Q: The target is a DUF427 domain-containing protein from an uncultured Shewanella species.

Target sequence: MSELTQHYADIKPSSQHVQFMLDGVIVANSHQALILKEVSPKGEFPPVWYIPVGDIIGTYLDKTNLHTFCPIKGEASYYSMNVNGTVYDNIVWYYSDPLPPVAAIKGYVSFDLSRVSHSIIS

Starting minibinder: QSRAEKRRDAFLAELEAKGNTYYGLRIERNVEAGYNPQTLEVARQVEAERAEIERTAASPEEAEERIEDLYFEVSRKFFP

Backbone model:
Amino acid sequence: MSELTQHYADIKPSSQHVQFMLDGVIVANSHQALILKEVSPKGEFPPVWYIPVGDIIGTYLDKTNLHTFCPIKGEASYYSMNVNGTVYDNIVWYYSDPLPPVAAIKGYVSFDLSRVSHSIIS
Amino acid sequence: QSRAEKRRDAFLAELEAKGNTYYGLRIERNVEAGYNPQTLEVARQVEAERAEIERTAASPEEAEERIEDLYFEVSRKFFP
Repeated sequence: MSELTQHYADIKPSSQHVQFMLDGVIVANSHQALILKEVSPKGEFPPVWYIPVGDIIGTYLDKTNLHTFCPIKGEASYYSMNVNGTVYDNIVWYYSDPLPPVAAIKGYVSFDLSRVSHSIIS
Repeated sequence: QSRAEKRRDAFLAELEAKGNTYYGLRIERNVEAGYNPQTLEVARQVEAERAEIERTAASPEEAEERIEDLYFEVSRKFFP
């Protein structure tokens, strides 16, 4: 109980134009991003960009069987992406039923930024 | 109460009942119970790094602290 009272996430909208790239291909553009900031007693997490799923472009998403659980955010589901014939497994995640503190990310996705890069265009 | 809220409450009840740390239970529930190839690879990484900590730590207290740091970093890196 005490762990969760000091472990939280804040979500703020961004008006910036963010672009995501994978393997030299633009895979998403968004002007409607949310930035999630997660903090715990052990430290802060890197800020996480969430974009509407409809802002993904130029790829096919395939839902995978991976699920992970966060007691702050809920159950994450995953997509793989096929980009230029290469399948990148579990590189996109989303919460179909996010917990109330992060309800705003319903309908949004995020990317594994160890493999996907991003840029602020405006 | 939603399914996600029920899972949160079950997680918290288990955390209290088992005496696990938060990140230790995150690892256990997201890695050790899964049959997905990617969570199995994370499990192998955690096992290897935990074994190294146990081999090299100067005391049980140091090992415990370093293992908790490992669990935090793995959770932060691999589990949204």

A: All structures and effects on binding here are a model's estimates, not measurements.

Q: With the binder's arginine 7 changed to phenylalanine, arginine 26 to tryptophan, arginine 29 to leucine and alanine 33 to isoleucine, would the design bind the target better or worse than the start?

A: Better, by prediction, and this becomes the baseline. Trp26, in the second helix, keeps arginine's hydrogen bond to the target's Phe69 backbone and its contacts with Cys70 and Pro71, while adding His7 and Phe45. Binder Phe7 gives up a salt bridge to target Glu75 but stays against Phe69, which Ile33 now reaches too. Leu29 makes no lasting contact. Covering this largely nonpolar patch probably helps, though no single substitution can claim the gain.

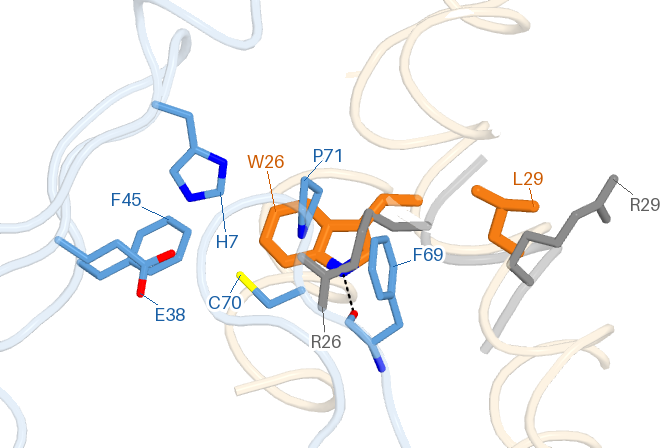
Arginine 26 to tryptophan and arginine 29 to leucine near target His7, Phe45 and Phe69 to Pro71, with old side chains gray, new ones orange and target residues blue. Each close-up shows one of several predicted models, with close polar atoms joined by dashes; the text goes by what most predictions agree on, which may be fewer bonds.

Q: In what direction, if any, would glutamate 5 to methionine with proline 80 to glutamate move binding?

A: Sharply downward in the model. Met5 gains contact with target Leu99, but the binder's last residue loses its backbone hydrogen bonds to Lys73 and Tyr95 and its seat against Tyr78 and Trp93. The binder shifts, suggesting that proline anchors this end.

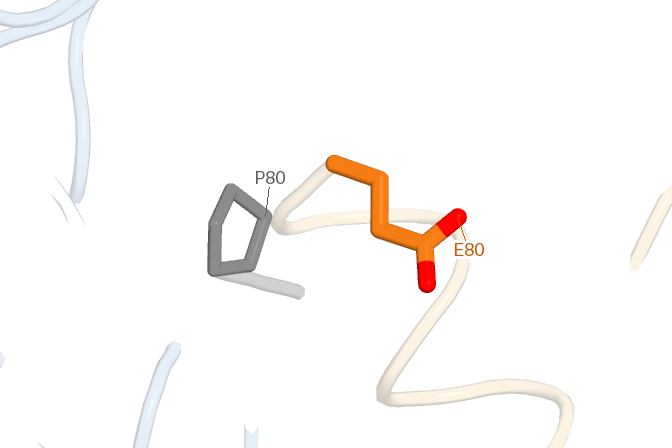
Proline 80 to glutamate, with the old binder overlaid on the new pose.

Q: Should I worry about glutamate 5 to aspartate, tyrosine 23 to arginine, phenylalanine 78 to arginine and proline 80 to valine?

A: Yes, predicted binding worsens greatly. Tyr23 rested against target Ser40 and Lys42, hydrogen bonding to both; arginine only grazes them, perhaps repelled by the lysine. Binder Val80 keeps proline's backbone bonds but loses target Tyr78, while positions 5 and 78 remain marginal.

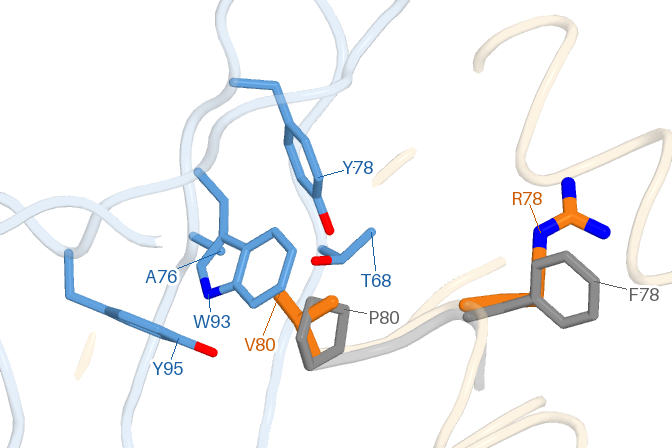
Proline 80 to valine and phenylalanine 78 to arginine near target Thr68, Tyr78 and Trp93.

Q: Would glutamine 1 to methionine with glutamate 28 to arginine bind better or worse than the baseline?

A: Better, the model says, and both carry forward. Neither position contacts the target steadily, before or after. Binder Phe7 now reaches target Cys70 and Pro71, but other contacts disappear, so the cause is unclear.

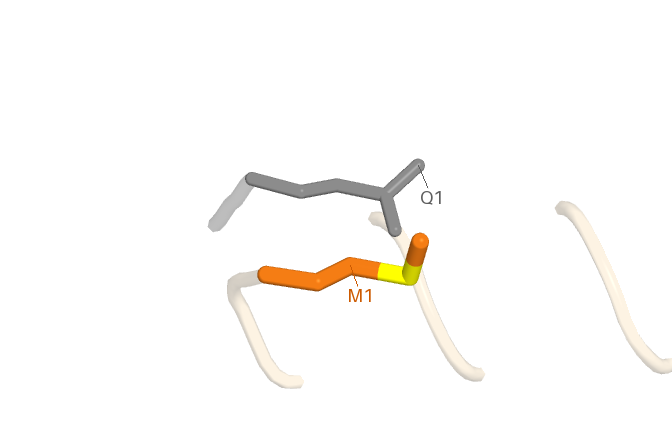
Glutamine 1 to methionine, with no target residue close enough to draw.

Q: Which way would phenylalanine 7 to valine with tryptophan 26 to isoleucine move binding?

A: Downward, by prediction. Val7 retains only the target's Phe69, and Ile26 only Pro71, losing the backbone hydrogen bond too. These smaller side chains seem unable to span the patch the rings covered.

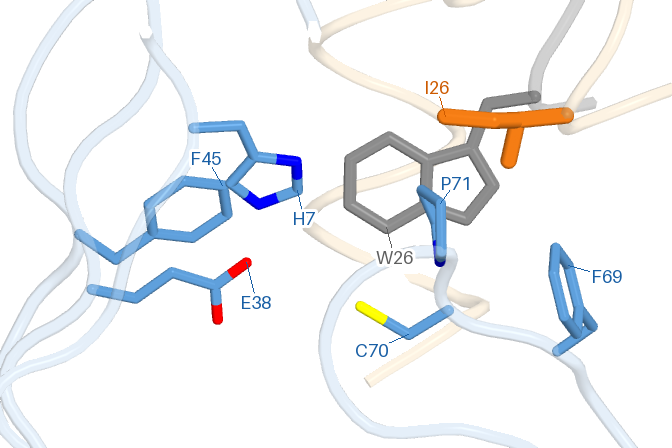
Tryptophan 26 to isoleucine near target His7, Phe45 and Phe69 to Pro71.

Q: Could phenylalanine 11 to leucine with tyrosine 23 to phenylalanine wreck binding?

A: No, they are expected to enhance it, making a new baseline. Leu11 still meets target Pro71, which binder Tyr22 now reaches too. Phe23 loses tyrosine's hydrogen bonds yet stays against target Ser40 and Lys42, so the ring seems to matter more than the hydroxyl.

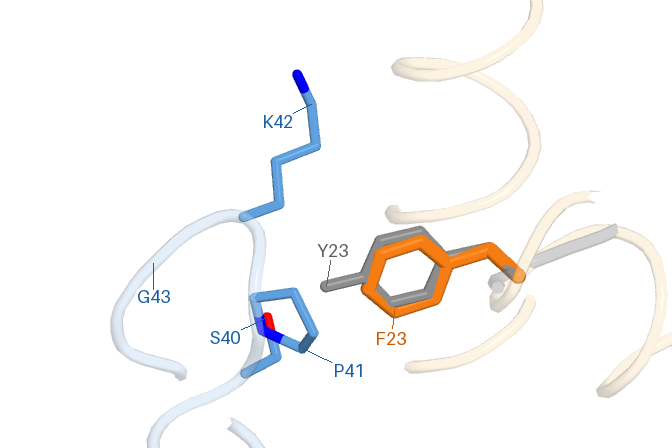
Tyrosine 23 to phenylalanine beside target Ser40 to Gly43.

Q: Would a design with arginine 3 to aspartate, arginine 8 to lysine, leucine 12 to proline and arginine 76 to isoleucine bind better or worse?

A: Far worse in the model. Asp3 forfeits the salt bridge to target Glu75, positions 8 and 12 let go of Leu4, and Ile76 keeps Phe45 but loses Pro46. Proline may also distort the binder's first helix.

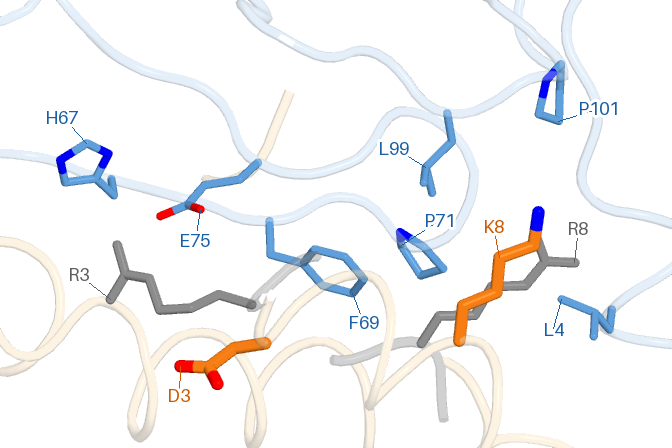
Arginine 3 to aspartate and arginine 8 to lysine near target Leu4, Phe69 and Glu75.

Q: Where would tyrosine 22 to histidine with phenylalanine 23 to isoleucine take binding?

A: Steeply downward, by prediction. Tyr22 touched the target's Glu3, Leu4, Pro41 and Pro71 and hydrogen bonded to His7, while Phe23 covered Ser40 and Lys42. Neither replacement holds any steady contact.

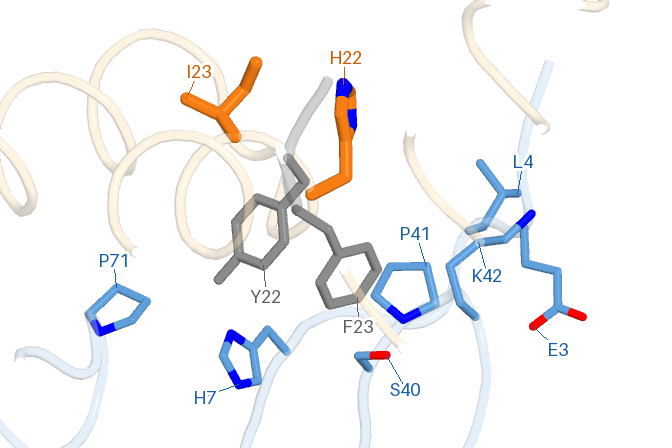
Tyrosine 22 to histidine and phenylalanine 23 to isoleucine near target His7 and Ser40 to Lys42.

Q: Should leucine 15 to phenylalanine with phenylalanine 79 to tryptophan concern me?

A: Yes, computed binding falls substantially. Phe15 gains firmer contact with target Glu3 and Trp79 keeps Thr68, but binder Trp26 loses target Phe45, and Asp69 sits less closely against Lys42. The added bulk may unsettle the fit.

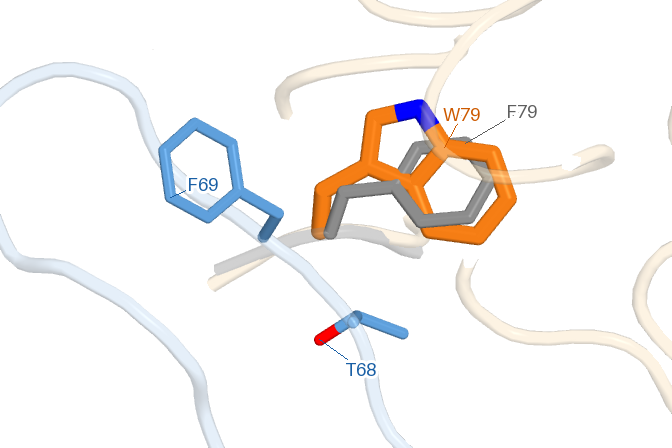
Phenylalanine 79 to tryptophan beside target Thr68 and Phe69.

Q: Would phenylalanine 7 to histidine with leucine 12 to glycine bind better or worse?

A: Much worse, the model suggests. The more polar ring at position 7 keeps target Phe69 but loses Cys70 and Pro71. Glycine abandons target Leu4 and may loosen the helix.

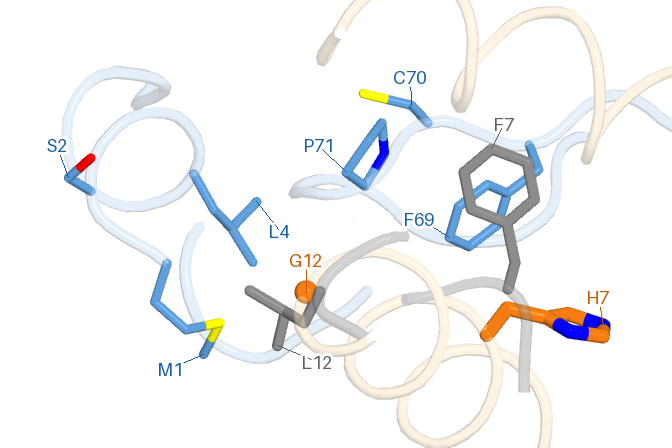
Phenylalanine 7 to histidine and leucine 12 to glycine near target Leu4 and Phe69 to Pro71.

Q: In what direction would alanine 4 to valine with glutamate 68 to glutamine move binding?

A: Far downward, by prediction. Alanine sat against target Gly74, where space is probably tight; valine meets Phe69 instead. Binder Gln68 removes a like charge near target Glu3 but nearly loses Lys42, whose positive charge likely suited glutamate.

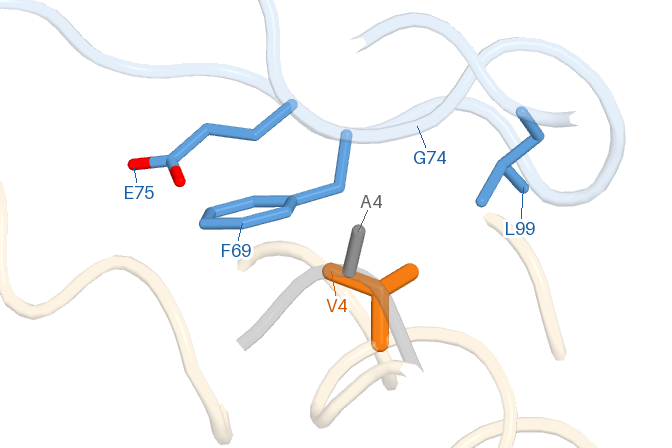
Alanine 4 to valine near target Phe69, Gly74 and Glu75.

Q: Is phenylalanine 7 to alanine with leucine 11 to phenylalanine a risk?

A: Yes, modelled binding drops steeply. Ala7 loses target Cys70 and Pro71. Phe11 adds contact with target Phe69, apparently too little to replace the missing ring.

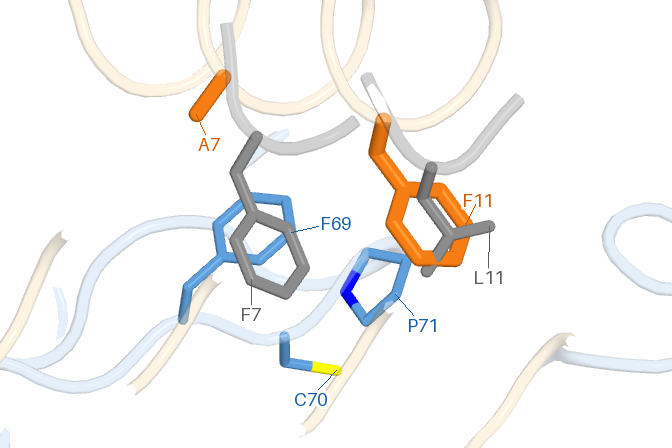
Phenylalanine 7 to alanine and leucine 11 to phenylalanine at target Phe69 to Pro71.

Q: Better or worse with leucine 11 to phenylalanine and asparagine 30 to serine?

A: Far worse, by prediction. Ser30 preserves the hydrogen bond to the target's Phe69 backbone but leans on Thr68 instead. Phe11 again adds Phe69, while binder Phe7 loses target Cys70. Crowding is possible, but these contacts hardly explain so large a drop.

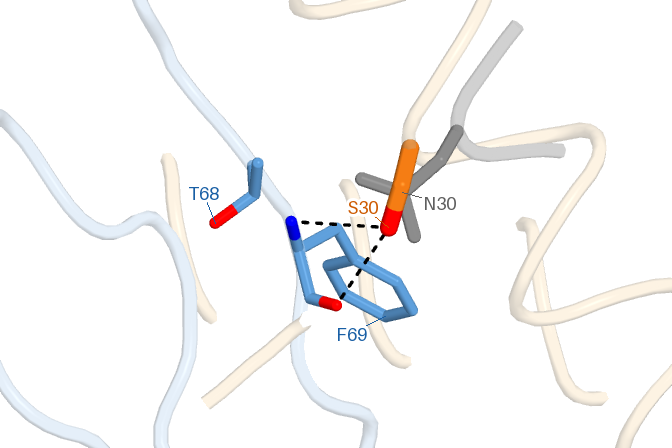
Asparagine 30 to serine beside target Thr68 and Phe69.

Q: How would binding move with arginine 3 to leucine, alanine 4 to histidine, phenylalanine 23 to tryptophan and phenylalanine 72 to tryptophan?

A: Strongly downward in the model. Leu3 loses the salt bridge to target Glu75, and His4 leaves Gly74 for Phe69 and Leu99. Trp23 trades target Lys42 for His7, and Trp72 adds Ser40. The larger rings may displace binder Trp26, which loses target Phe45.

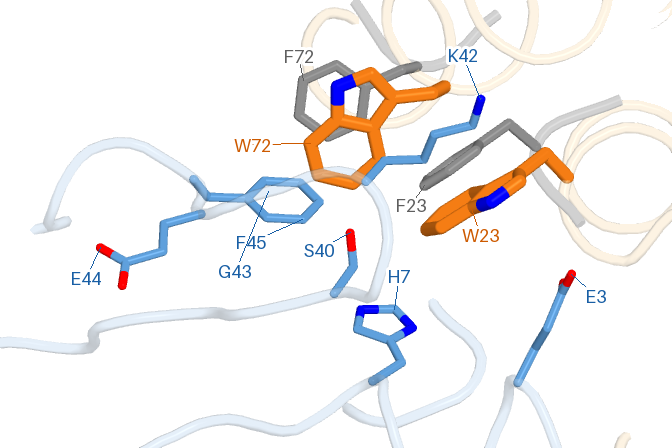
Phenylalanines 72 and 23 to tryptophan around target His7, Ser40, Lys42 and Phe45.

Q: Might phenylalanine 72 to tryptophan with phenylalanine 79 to alanine damage binding?

A: Yes, badly, by prediction. Trp72, in the fourth helix, keeps target Lys42 and Phe45 and adds Gly43, but binder Trp26 again loses Phe45. Ala79 leaves target Thr68 and takes up backbone bonds to Lys73 and Tyr95, suggesting a rearranged tail.

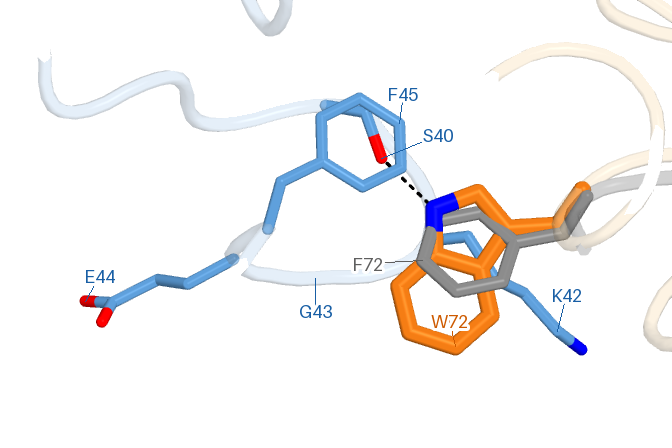
Phenylalanine 72 to tryptophan beside target Lys42, Gly43 and Phe45.

Q: Would phenylalanine 7 to tryptophan, leucine 11 to phenylalanine, glutamate 65 to aspartate and arginine 76 to glutamate bind better or worse?

A: Much worse, the model indicates. Despite its size, Trp7 reaches only target Phe69, which Phe11 also touches, so shape may count more than bulk. Asp65 merely brushes target Lys42, and Glu76 keeps Phe45 and Pro46 with reversed charge.

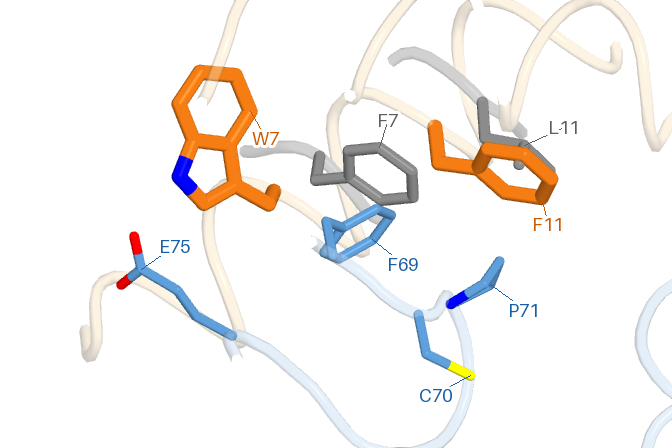
Phenylalanine 7 to tryptophan and leucine 11 to phenylalanine near target Phe69, Pro71 and Glu75.

Q: Which way does binding go with phenylalanine 7 to arginine, leucine 11 to phenylalanine, phenylalanine 23 to lysine and arginine 28 to aspartate?

A: Sharply downward, by prediction. Arg7 regains its salt bridge to target Glu75 but loses Cys70 and Pro71. Lys23 leaves target Ser40 and Lys42, plausibly through repulsion. Phe11 stays on Pro71, and position 28 still makes no steady contact.

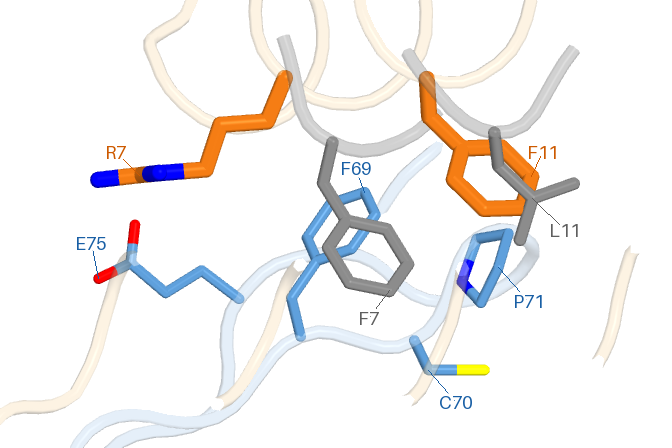
Phenylalanine 7 to arginine and leucine 11 to phenylalanine near target Phe69, Pro71 and Glu75.

Q: Should I worry about leucine 11 to methionine with isoleucine 33 to histidine?

A: No, predicted binding stays about the same, and the baseline stands. Met11 keeps target Pro71 and His33 keeps Phe69, so both positions seem to allow some variety.

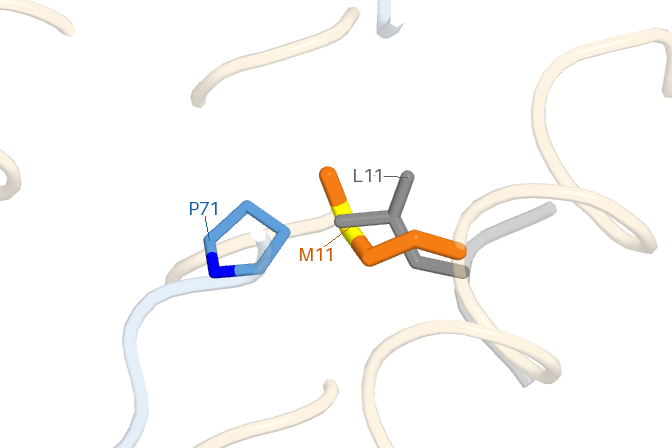
Leucine 11 to methionine beside target Pro71.

Q: Which design comes out best?

A: The baseline carrying Met1, Phe7, Leu11, Phe23, Trp26, Arg28, Leu29 and Ile33. It is predicted to bind far better than the start, with a confidently modelled interface.

Final sequence: MSRAEKFRDALLAELEAKGNTYFGLWIRLNVEIGYNPQTLEVARQVEAERAEIERTAASPEEAEERIEDLYFEVSRKFFP

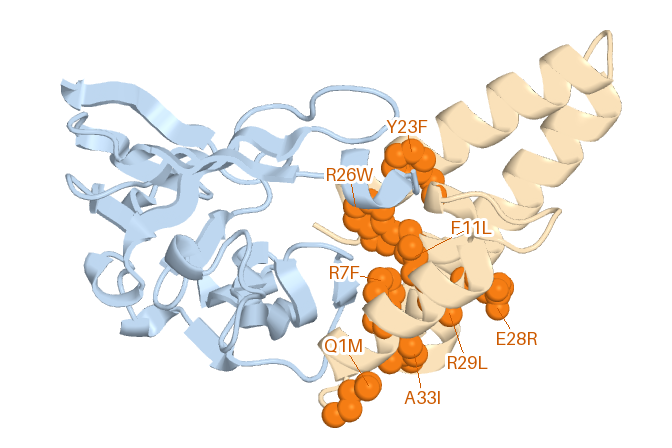
The final complex, with the target pale blue, the binder pale orange and substituted side chains as orange spheres.

Q: What does this target want from a binder?

A: The predictions favor nonpolar cover over its Phe69, Cys70 and Pro71, supplied by binder Phe7, Trp26 and a flexible side chain such as leucine or methionine at 11. Binder Trp26 and Asn30 also hydrogen bond to the Phe69 backbone. Binder rings Tyr22, Phe23 and Phe72 suit the surface around target His7, Ser40, Lys42 and Phe45.

At the edges, the favored binder has Arg3 pairing with target Glu75, Asp69 and Glu68 near Lys42, a small Ala4 against Gly74, Leu12 on Leu4, Phe79 on Thr68 and Pro80 on Trp93.

The predictions argue against replacing Phe7, shrinking Tyr22 or Trp26, putting positive charge at 23, enlarging the phenylalanines to tryptophan, or breaking the first helix at 12. Because substitutions always come in groups, each individual preference remains an inference.